# Fitting a nanobody to a Xanthomonas XVIPCD protein

A phenylalanine sits on a strand of our target, an XVIPCD domain-containing protein from Xanthomonas albilineans. All three binding loops (CDRs) of the starting nanobody meet it, two through hydrophobic side chains and one through a backbone hydrogen bond.

Target sequence: HPDHALNQSIRAQVERLHTRNGICPTNKTLDHLTASVALNARESGLARVDQLHFNADKSAILAERKSDGFDFLPRFSSTNIQQAMQTPPEQAYQQMAAETQRQADAQQMIQQQMAQSRQGPSQGR

Starting nanobody: QVKLEESGGGLVQAGGSLRLSCAASGRTSGIILDGWFRQTPGKERELVAAINRFIDLTHYADSVKGRFTISRDNAKSTVYLQMNSLKPEDTAVYYCAAINGLGEVKYWGPGTQVTVSS

The two are predicted to dock like this:
């Protein structure tokens, strides 16, 4: 639900990655890989995935968020393909949703602390 | 646990070349990039170059582009920094680093001195 756009983007990228490499993926492969790549990207703090890569022996997929002007290094998550094919997609999506909620809760807690700080001794409004 | 050991530093004339090596031993779970940083006294370590362990992607600081080349020998678990056209401004302690997917350095080497004389 809150991750719909990321999941759609990743699914399209998984399909393109395979077809670029001469592989016709099954729907099962797409479902499993999409879910695990999405989970691992969320756990690694990637708000978007700009490109997917196979490693050399095609045992893993790396999700890349490319560097931008003030971020000198790109960020990556890695997904082991055999492990992804052994992980039910629904389980991976449940874990992803829980991670998304944990990140939202942590951000809200930080914002509440910042608002309380502003209402304290240095609050001018 | 990971141990990183640099070698290849030393004294060289401006315009010269050096090749640094960083041998890694131990388990490197969660590490995606190998990098080289450098530091002069009184300043923070700055990124020089990084290479992805799994895909053919490299990244360089603007000040070294075209002069330095990072590479990796996966069989030896060793990362190299070929430094050509060296300038006095390249004088620093060079550190290799093991970097996770978040861009955080998890392990540092002890460093090797590079001194470029004019």
């Amino acid at each position: 639900h809150p991750d719909h756009a990321l999941n759609q983007s990743i699914r399209a990228q998984v399909e393109r990655l395979h077809t670029r490499n001469g592989i016709c993926p099954t729907n099962k492969t797409l479902d499993h890989l999409t879910a695990s790549v999405a989970l691992n990207a969320r756990e690694s703090g990637l708000a978007r995935v700009d490109q997917l890569h196979f490693n050399a022996d095609k045992s893993a997929i790396l999700a890349e968020r490319k560097s931008d002007g003030f971020d000198f290094l790109p960020r990556f998550s890695s997904t082991n393909i055999q492990q992804a094919m052994q992980t039910p997609p629904e389980q991976a999506y449940q874990q992803m949703a829980a991670e998304t909620q944990r990140q939202a809760d942590a951000q809200q807690m930080i914002q509440q602390q910042m608002a309380q700080s502003r209402q304290g001794p240095s609050q001018g409004r | 646990q990971v141990k990183l050991e640099e070698s290849g530093g030393g004294l060289v004339q401006a315009g010269g070349s050096l090749r640094l090596s960083c041998a890694a031993s131990g388990r490197t779970s969660g590490i995606i990039l190998d990098g080289w940083f450098r530091q002069t006294p009184g300043k923070e370590r700055e990124l020089v170059a990084a290479i992805n362990r799994f895909i053919d992607l490299t990244h360089y600081a603007d000040s070294v582009k075209g002069r330095f080349t990072i590479s990796r020998d996966n069989a030896k678990s060793t990362v190299y920094l070929q430094m050509n056209s060296l300038k006095p401004e390249d004088t620093a302690v060079y550190y290799c680093a093991a970097i996770n997917g978040l861009g955080e350095v998890k392990y540092w080497g002890p460093g090797t001195q590079v001194t470029v004389s004019s």

All structures and binding effects here are computed, and none is measured. Numbering runs sequentially along each chain and follows no antibody scheme. Each round makes one or more swaps in the parent sequence, meaning the best design so far.

## Round 1: Leu33→Phe

Problem: What happens when the binder's Leu33, in CDR1, becomes aromatic?

Solution: The swap is predicted to strengthen binding, and Phe33 joins the parent sequence. Leucine touches only target Phe76, while the ring also reaches Leu73 and Pro74, probably covering this hydrophobic patch more fully. Binder Ala50 and His59 also settle against target Leu73, though His59 loses its hydrogen bond to the backbone of target Phe72.

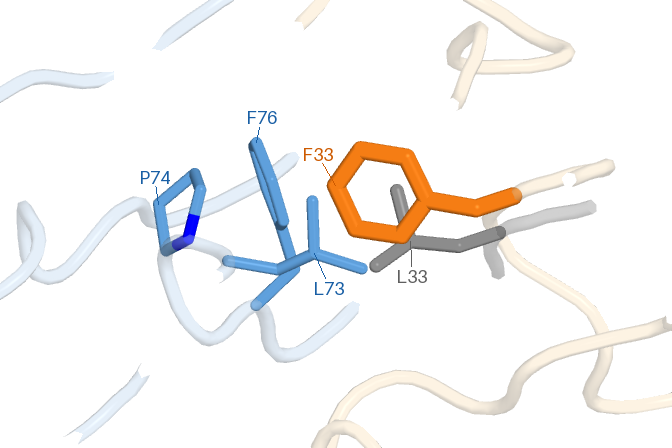
Leu33→Phe, with the old side chain gray, the new one orange, and target Leu73, Pro74 and Phe76 blue. Throughout, dashed lines are the polar contacts of just the one model drawn; the text goes by what most predictions agree on, which may be fewer bonds.

## Round 2: Gly101→Ala

Problem: What does adding a methyl group do at the binder's Gly101, in CDR3?

Solution: Predicted affinity decreases sharply, so glycine stays. Its backbone forms a hydrogen bond with the backbone of target Phe76. Alanine touches that residue but loses the bond, suggesting that the loop needs glycine's flexibility or close approach.

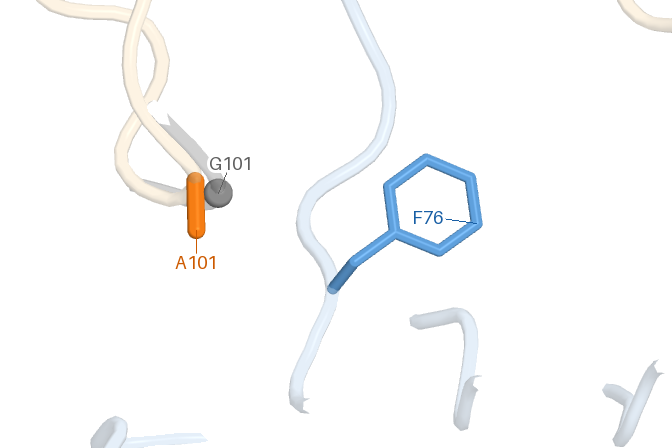
Gly101→Ala beside target Phe76.

## Round 3: Gly101→His

Problem: How does a larger, polar histidine fare at the same position?

Solution: It scores below the parent sequence and is dropped. His101 keeps the backbone bond to target Phe76 and adds contact with Ser44, on a target helix. These contacts alone do not explain the decline.

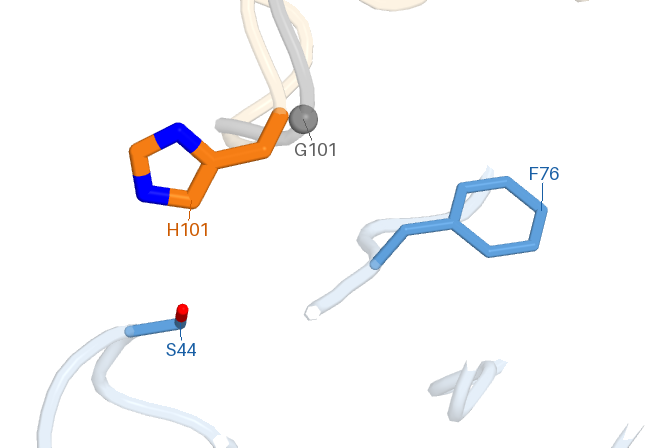
Gly101→His with target Ser44 and Phe76.

## Round 4: Phe33→Val/Asn52→Asp

Problem: What if binder Phe33 shrinks to valine while Asn52, in CDR2, becomes a negatively charged aspartate?

Solution: The pair is predicted to bind far worse, and neither swap is kept. In the parent sequence, Phe33 covers target Leu73, Pro74 and Phe76, while Asn52 grazes Leu62 and Phe76. The variant cannot be placed reliably on the target. Lost packing or a charge near hydrophobic residues could be responsible, but the two cannot be separated.

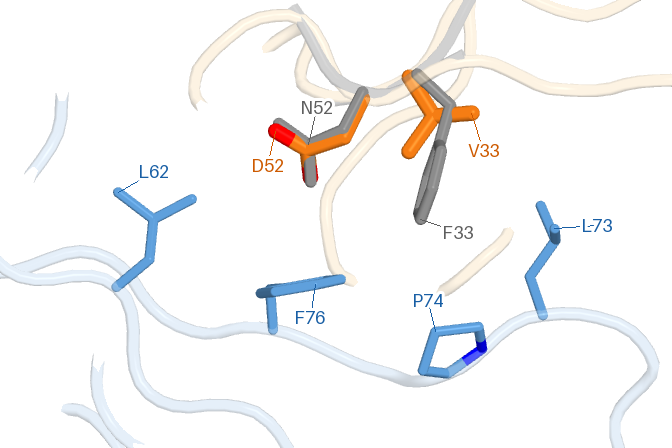
Phe33→Val/Asn52→Asp laid onto the earlier design's pose, with target Leu62, Leu73, Pro74 and Phe76.

## Round 5: Ile32→Phe

Problem: How does CDR1 respond to a ring in place of Ile32?

Solution: Predicted affinity increases, and Phe32 is carried forward. Isoleucine meets only target Phe76, whereas phenylalanine extends along the strand to Ser77 and Ser78. A broad, flat side chain seems well suited to lying over these small residues.

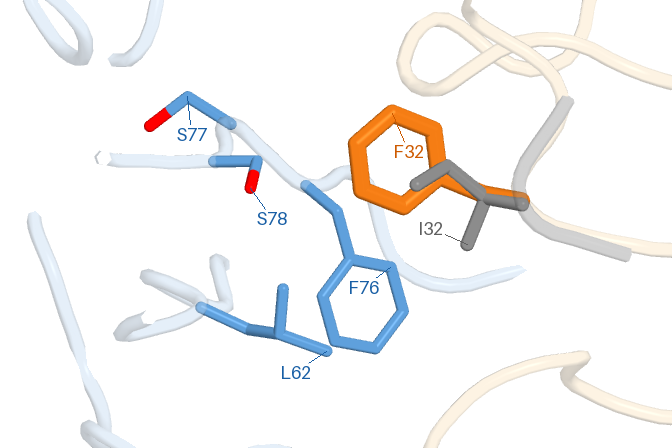
Ile32→Phe with target Leu62, Phe76, Ser77 and Ser78.

## Round 6: Ile55→Val

Problem: What comes of trimming one carbon from the binder's Ile55, in CDR2?

Solution: The trim is predicted to weaken binding, so isoleucine remains. In the current parent sequence it bridges target His53 and Phe76. Valine keeps only the His53 contact, apparently lacking the reach for both.

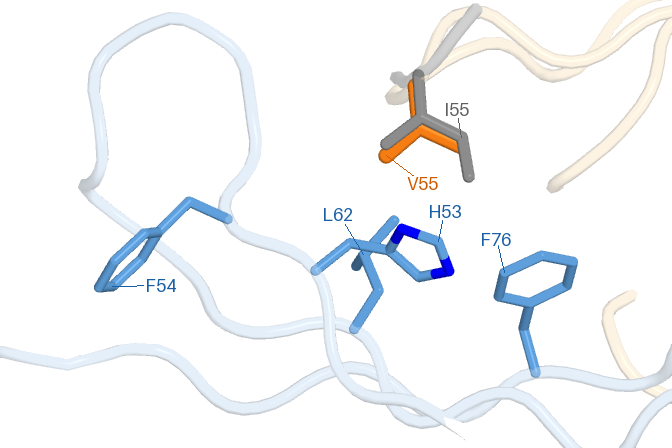
Ile55→Val with target His53, Phe54, Leu62 and Phe76.

## Round 7: Asn52→Pro

Problem: What does a rigid proline do in place of the binder's Asn52?

Solution: This variant scores far below the parent sequence and is set aside. Asparagine only brushes target Leu62 and Phe76, and proline makes no consistent contact. Binder Leu57 also loses its hold on target Phe76, hinting that proline distorts CDR2.

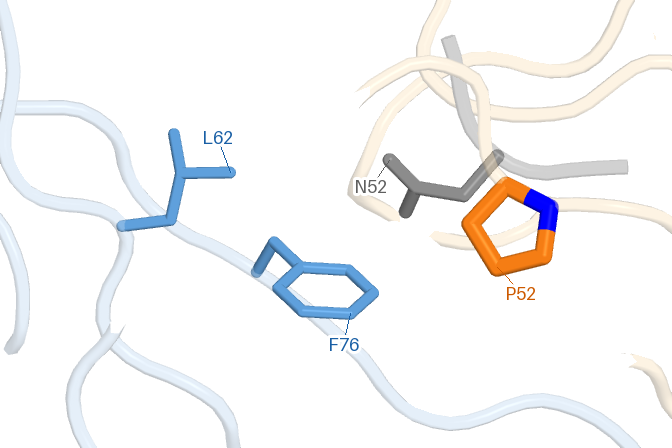
Asn52→Pro near target Leu62 and Phe76.

## Round 8: Ala50→Leu

Problem: What if Ala50, in CDR2, grows into a more hydrophobic leucine?

Solution: The swap is predicted to weaken binding greatly, and alanine stays. Ala50 rests against target Leu73, but with leucine no dependable arrangement of the complex emerges. Several binder residues already surround Leu73, so the extra bulk may have nowhere to go.

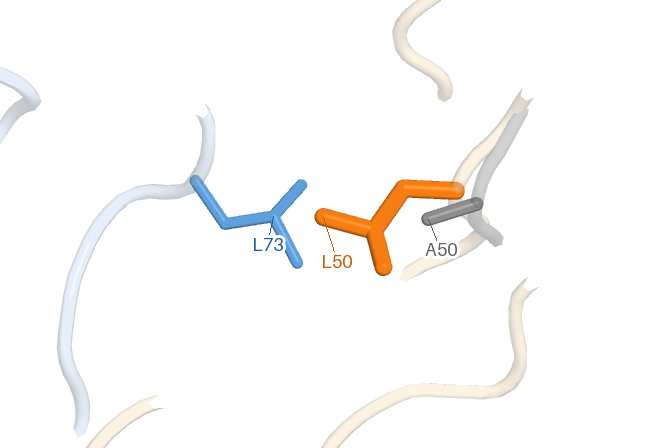
Ala50→Leu laid onto the earlier design's pose, with target Leu73.

## Round 9: Gly101→Ser

Problem: How does a small, polar serine compare with the binder's Gly101?

Solution: Serine is predicted to bind worse and is not kept. It preserves the backbone bond to target Phe76 and adds packing there, but binder Phe32 loses touch with target Ser78. A side chain here may shift how the nanobody sits.

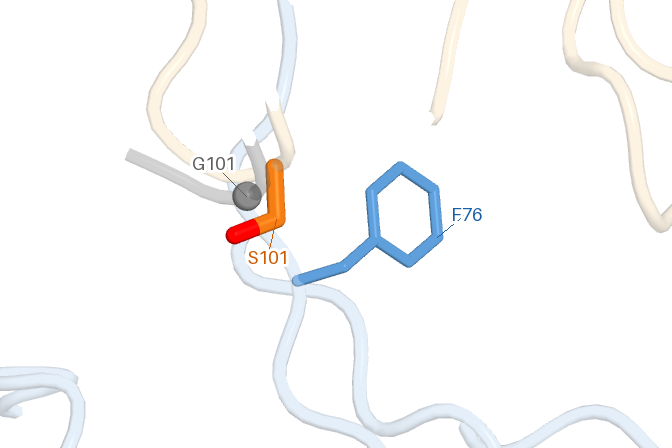
Gly101→Ser beside target Phe76.

## Round 10: Phe32→Tyr

Problem: What does a hydroxyl on the binder's Phe32 ring change?

Solution: Predicted affinity is about the same, so Phe32 remains. Tyrosine retains the contacts with target Phe76, Ser77 and Ser78, adds Leu62, and forms a hydrogen bond to the Ser78 backbone. The cost of stripping water from the hydroxyl may offset those additions.

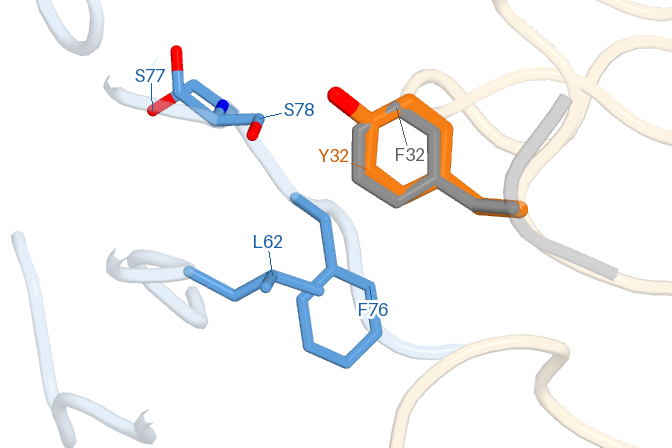
Phe32→Tyr with target Leu62, Phe76, Ser77 and Ser78.

## Round 11: Leu57→Gln/Leu102→Asn

Problem: What happens when polar amides replace Leu57 in CDR2 and Leu102 in CDR3?

Solution: The pair scores above the parent sequence, and both swaps are adopted. Position 57 trades packing against target Phe76 for a hydrogen bond to Glu64, whose carboxylate suits an amide donor. Position 102 only skims target Ser44 and Arg75, before and after. The new bond is a plausible cause, but neither swap is tested alone.

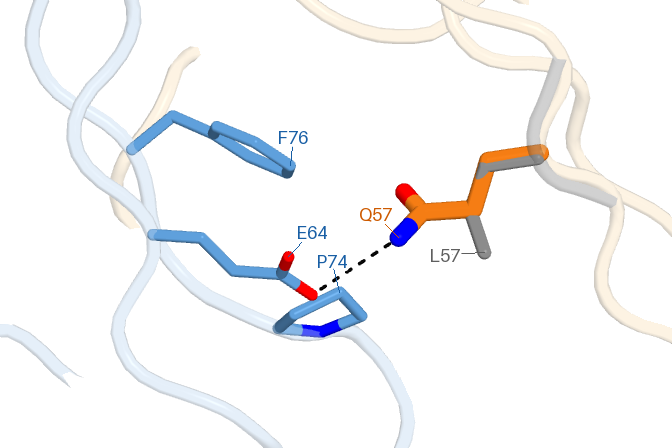
Leu57→Gln with target Glu64, Pro74 and Phe76.

## Round 12: Phe54→Tyr

Problem: How does tyrosine compare with the binder's Phe54, in CDR2?

Solution: The two score about level, and the parent sequence keeps phenylalanine. Either ring leans on target Leu62, and the hydroxyl gains no hydrogen bond to the target.

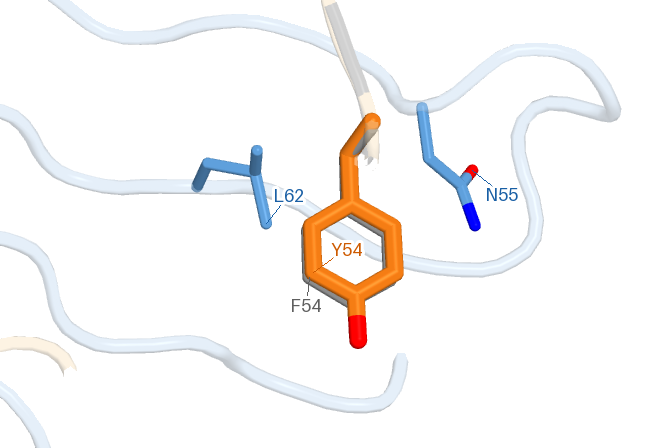
Phe54→Tyr with target Asn55 and Leu62.

## Round 13: Phe32→Ile/Phe33→Leu

Problem: What if both CDR1 rings revert to their starting residues?

Solution: Predicted affinity decreases, so the rings stay. Ile32 touches target Phe76 but misses Ser77 and Ser78, while Leu33 holds Leu73 but misses Pro74 and Phe76. Binder Ala50 also loses target Leu73, and binder Ile55 loses Phe76. The backbone of binder Asn102 gains a hydrogen bond to target Arg75, apparently too little to compensate.

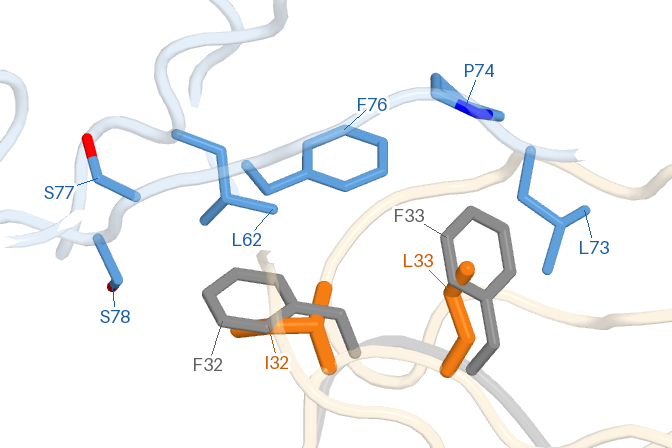
Phe32→Ile/Phe33→Leu with target Leu62, Leu73, Pro74, Phe76, Ser77 and Ser78.

## Round 14: Gly101→Trp

Problem: What does tryptophan's broad ring system do at binder position 101?

Solution: The variant is predicted to bind far worse and is discarded. Trp101 keeps the backbone bond to target Phe76 and reaches Ser44, while the binder's Asn102 backbone bonds to target Arg75. However, binder Phe32 gives up target Ser77 and Ser78 for Leu62, suggesting that accommodating tryptophan disturbs the fit of CDR1.

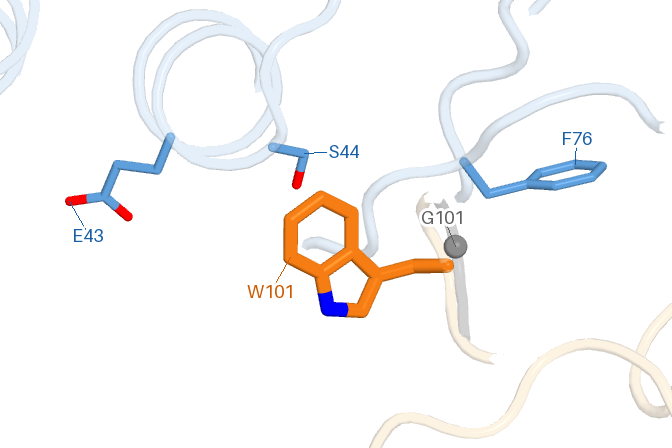
Gly101→Trp with target Glu43, Ser44 and Phe76.

## Round 15: Ile99→Phe

Problem: How does an aromatic ring fare in place of Ile99, in CDR3?

Solution: It is predicted to weaken binding, and isoleucine is retained. Both side chains contact target Leu73, and the variant adds a hydrogen bond from the binder's Asn102 backbone to target Arg75. The contacts offer no clear reason for the loss.

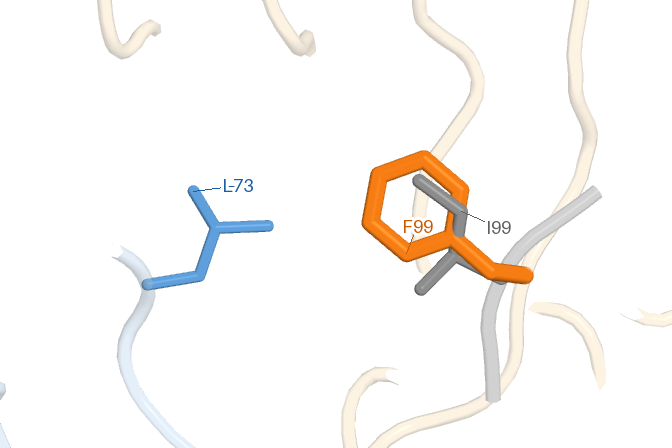
Ile99→Phe beside target Leu73.

## What this target wants

The best design comes from round 11. It carries Ile32→Phe/Leu33→Phe/Leu57→Gln/Leu102→Asn, has a confidently modelled interface, and is predicted to bind far better than the starting nanobody.

Final sequence: QVKLEESGGGLVQAGGSLRLSCAASGRTSGIFFDGWFRQTPGKERELVAAINRFIDQTHYADSVKGRFTISRDNAKSTVYLQMNSLKPEDTAVYYCAAINGNGEVKYWGPGTQVTVSS

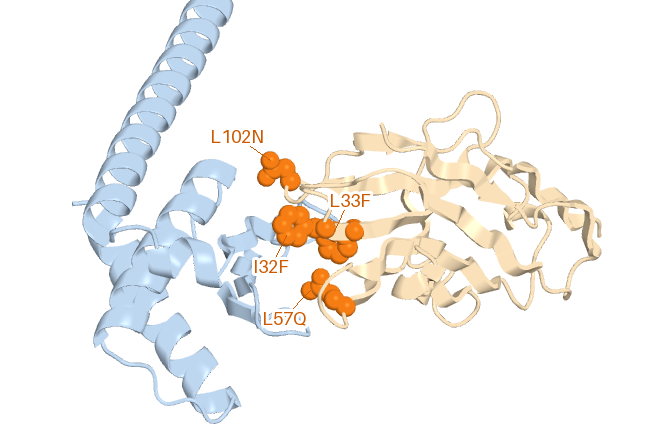
The final complex, with the target pale blue, the binder pale orange, and side chains that differ from the start as orange spheres.

The predictions favor hydrophobic coverage of target Leu73, Pro74 and Phe76. On the binder, that means phenylalanine at 33 and either phenylalanine or tyrosine at 32, extending toward target Ser77 and Ser78. Binder Leu47, Ala50, His59 and Ile99 surround target Leu73. Binder Ile55 spans target His53 and Phe76, and either ring at binder position 54 serves against target Leu62.

They also favor glycine at binder position 101, bonded backbone to backbone with target Phe76, over all four replacements tried. The binder's polar Gln57 and Asn102 are favored as a pair, with Gln57 reaching target Glu64.

The changes to avoid, by these predictions, are a side chain at 101, leucine at 50, proline at 52, valine at 55, phenylalanine at 99 and loss of the CDR1 rings. Extra contacts alone are a poor guide, since several variants gain them and still score below the parent sequence.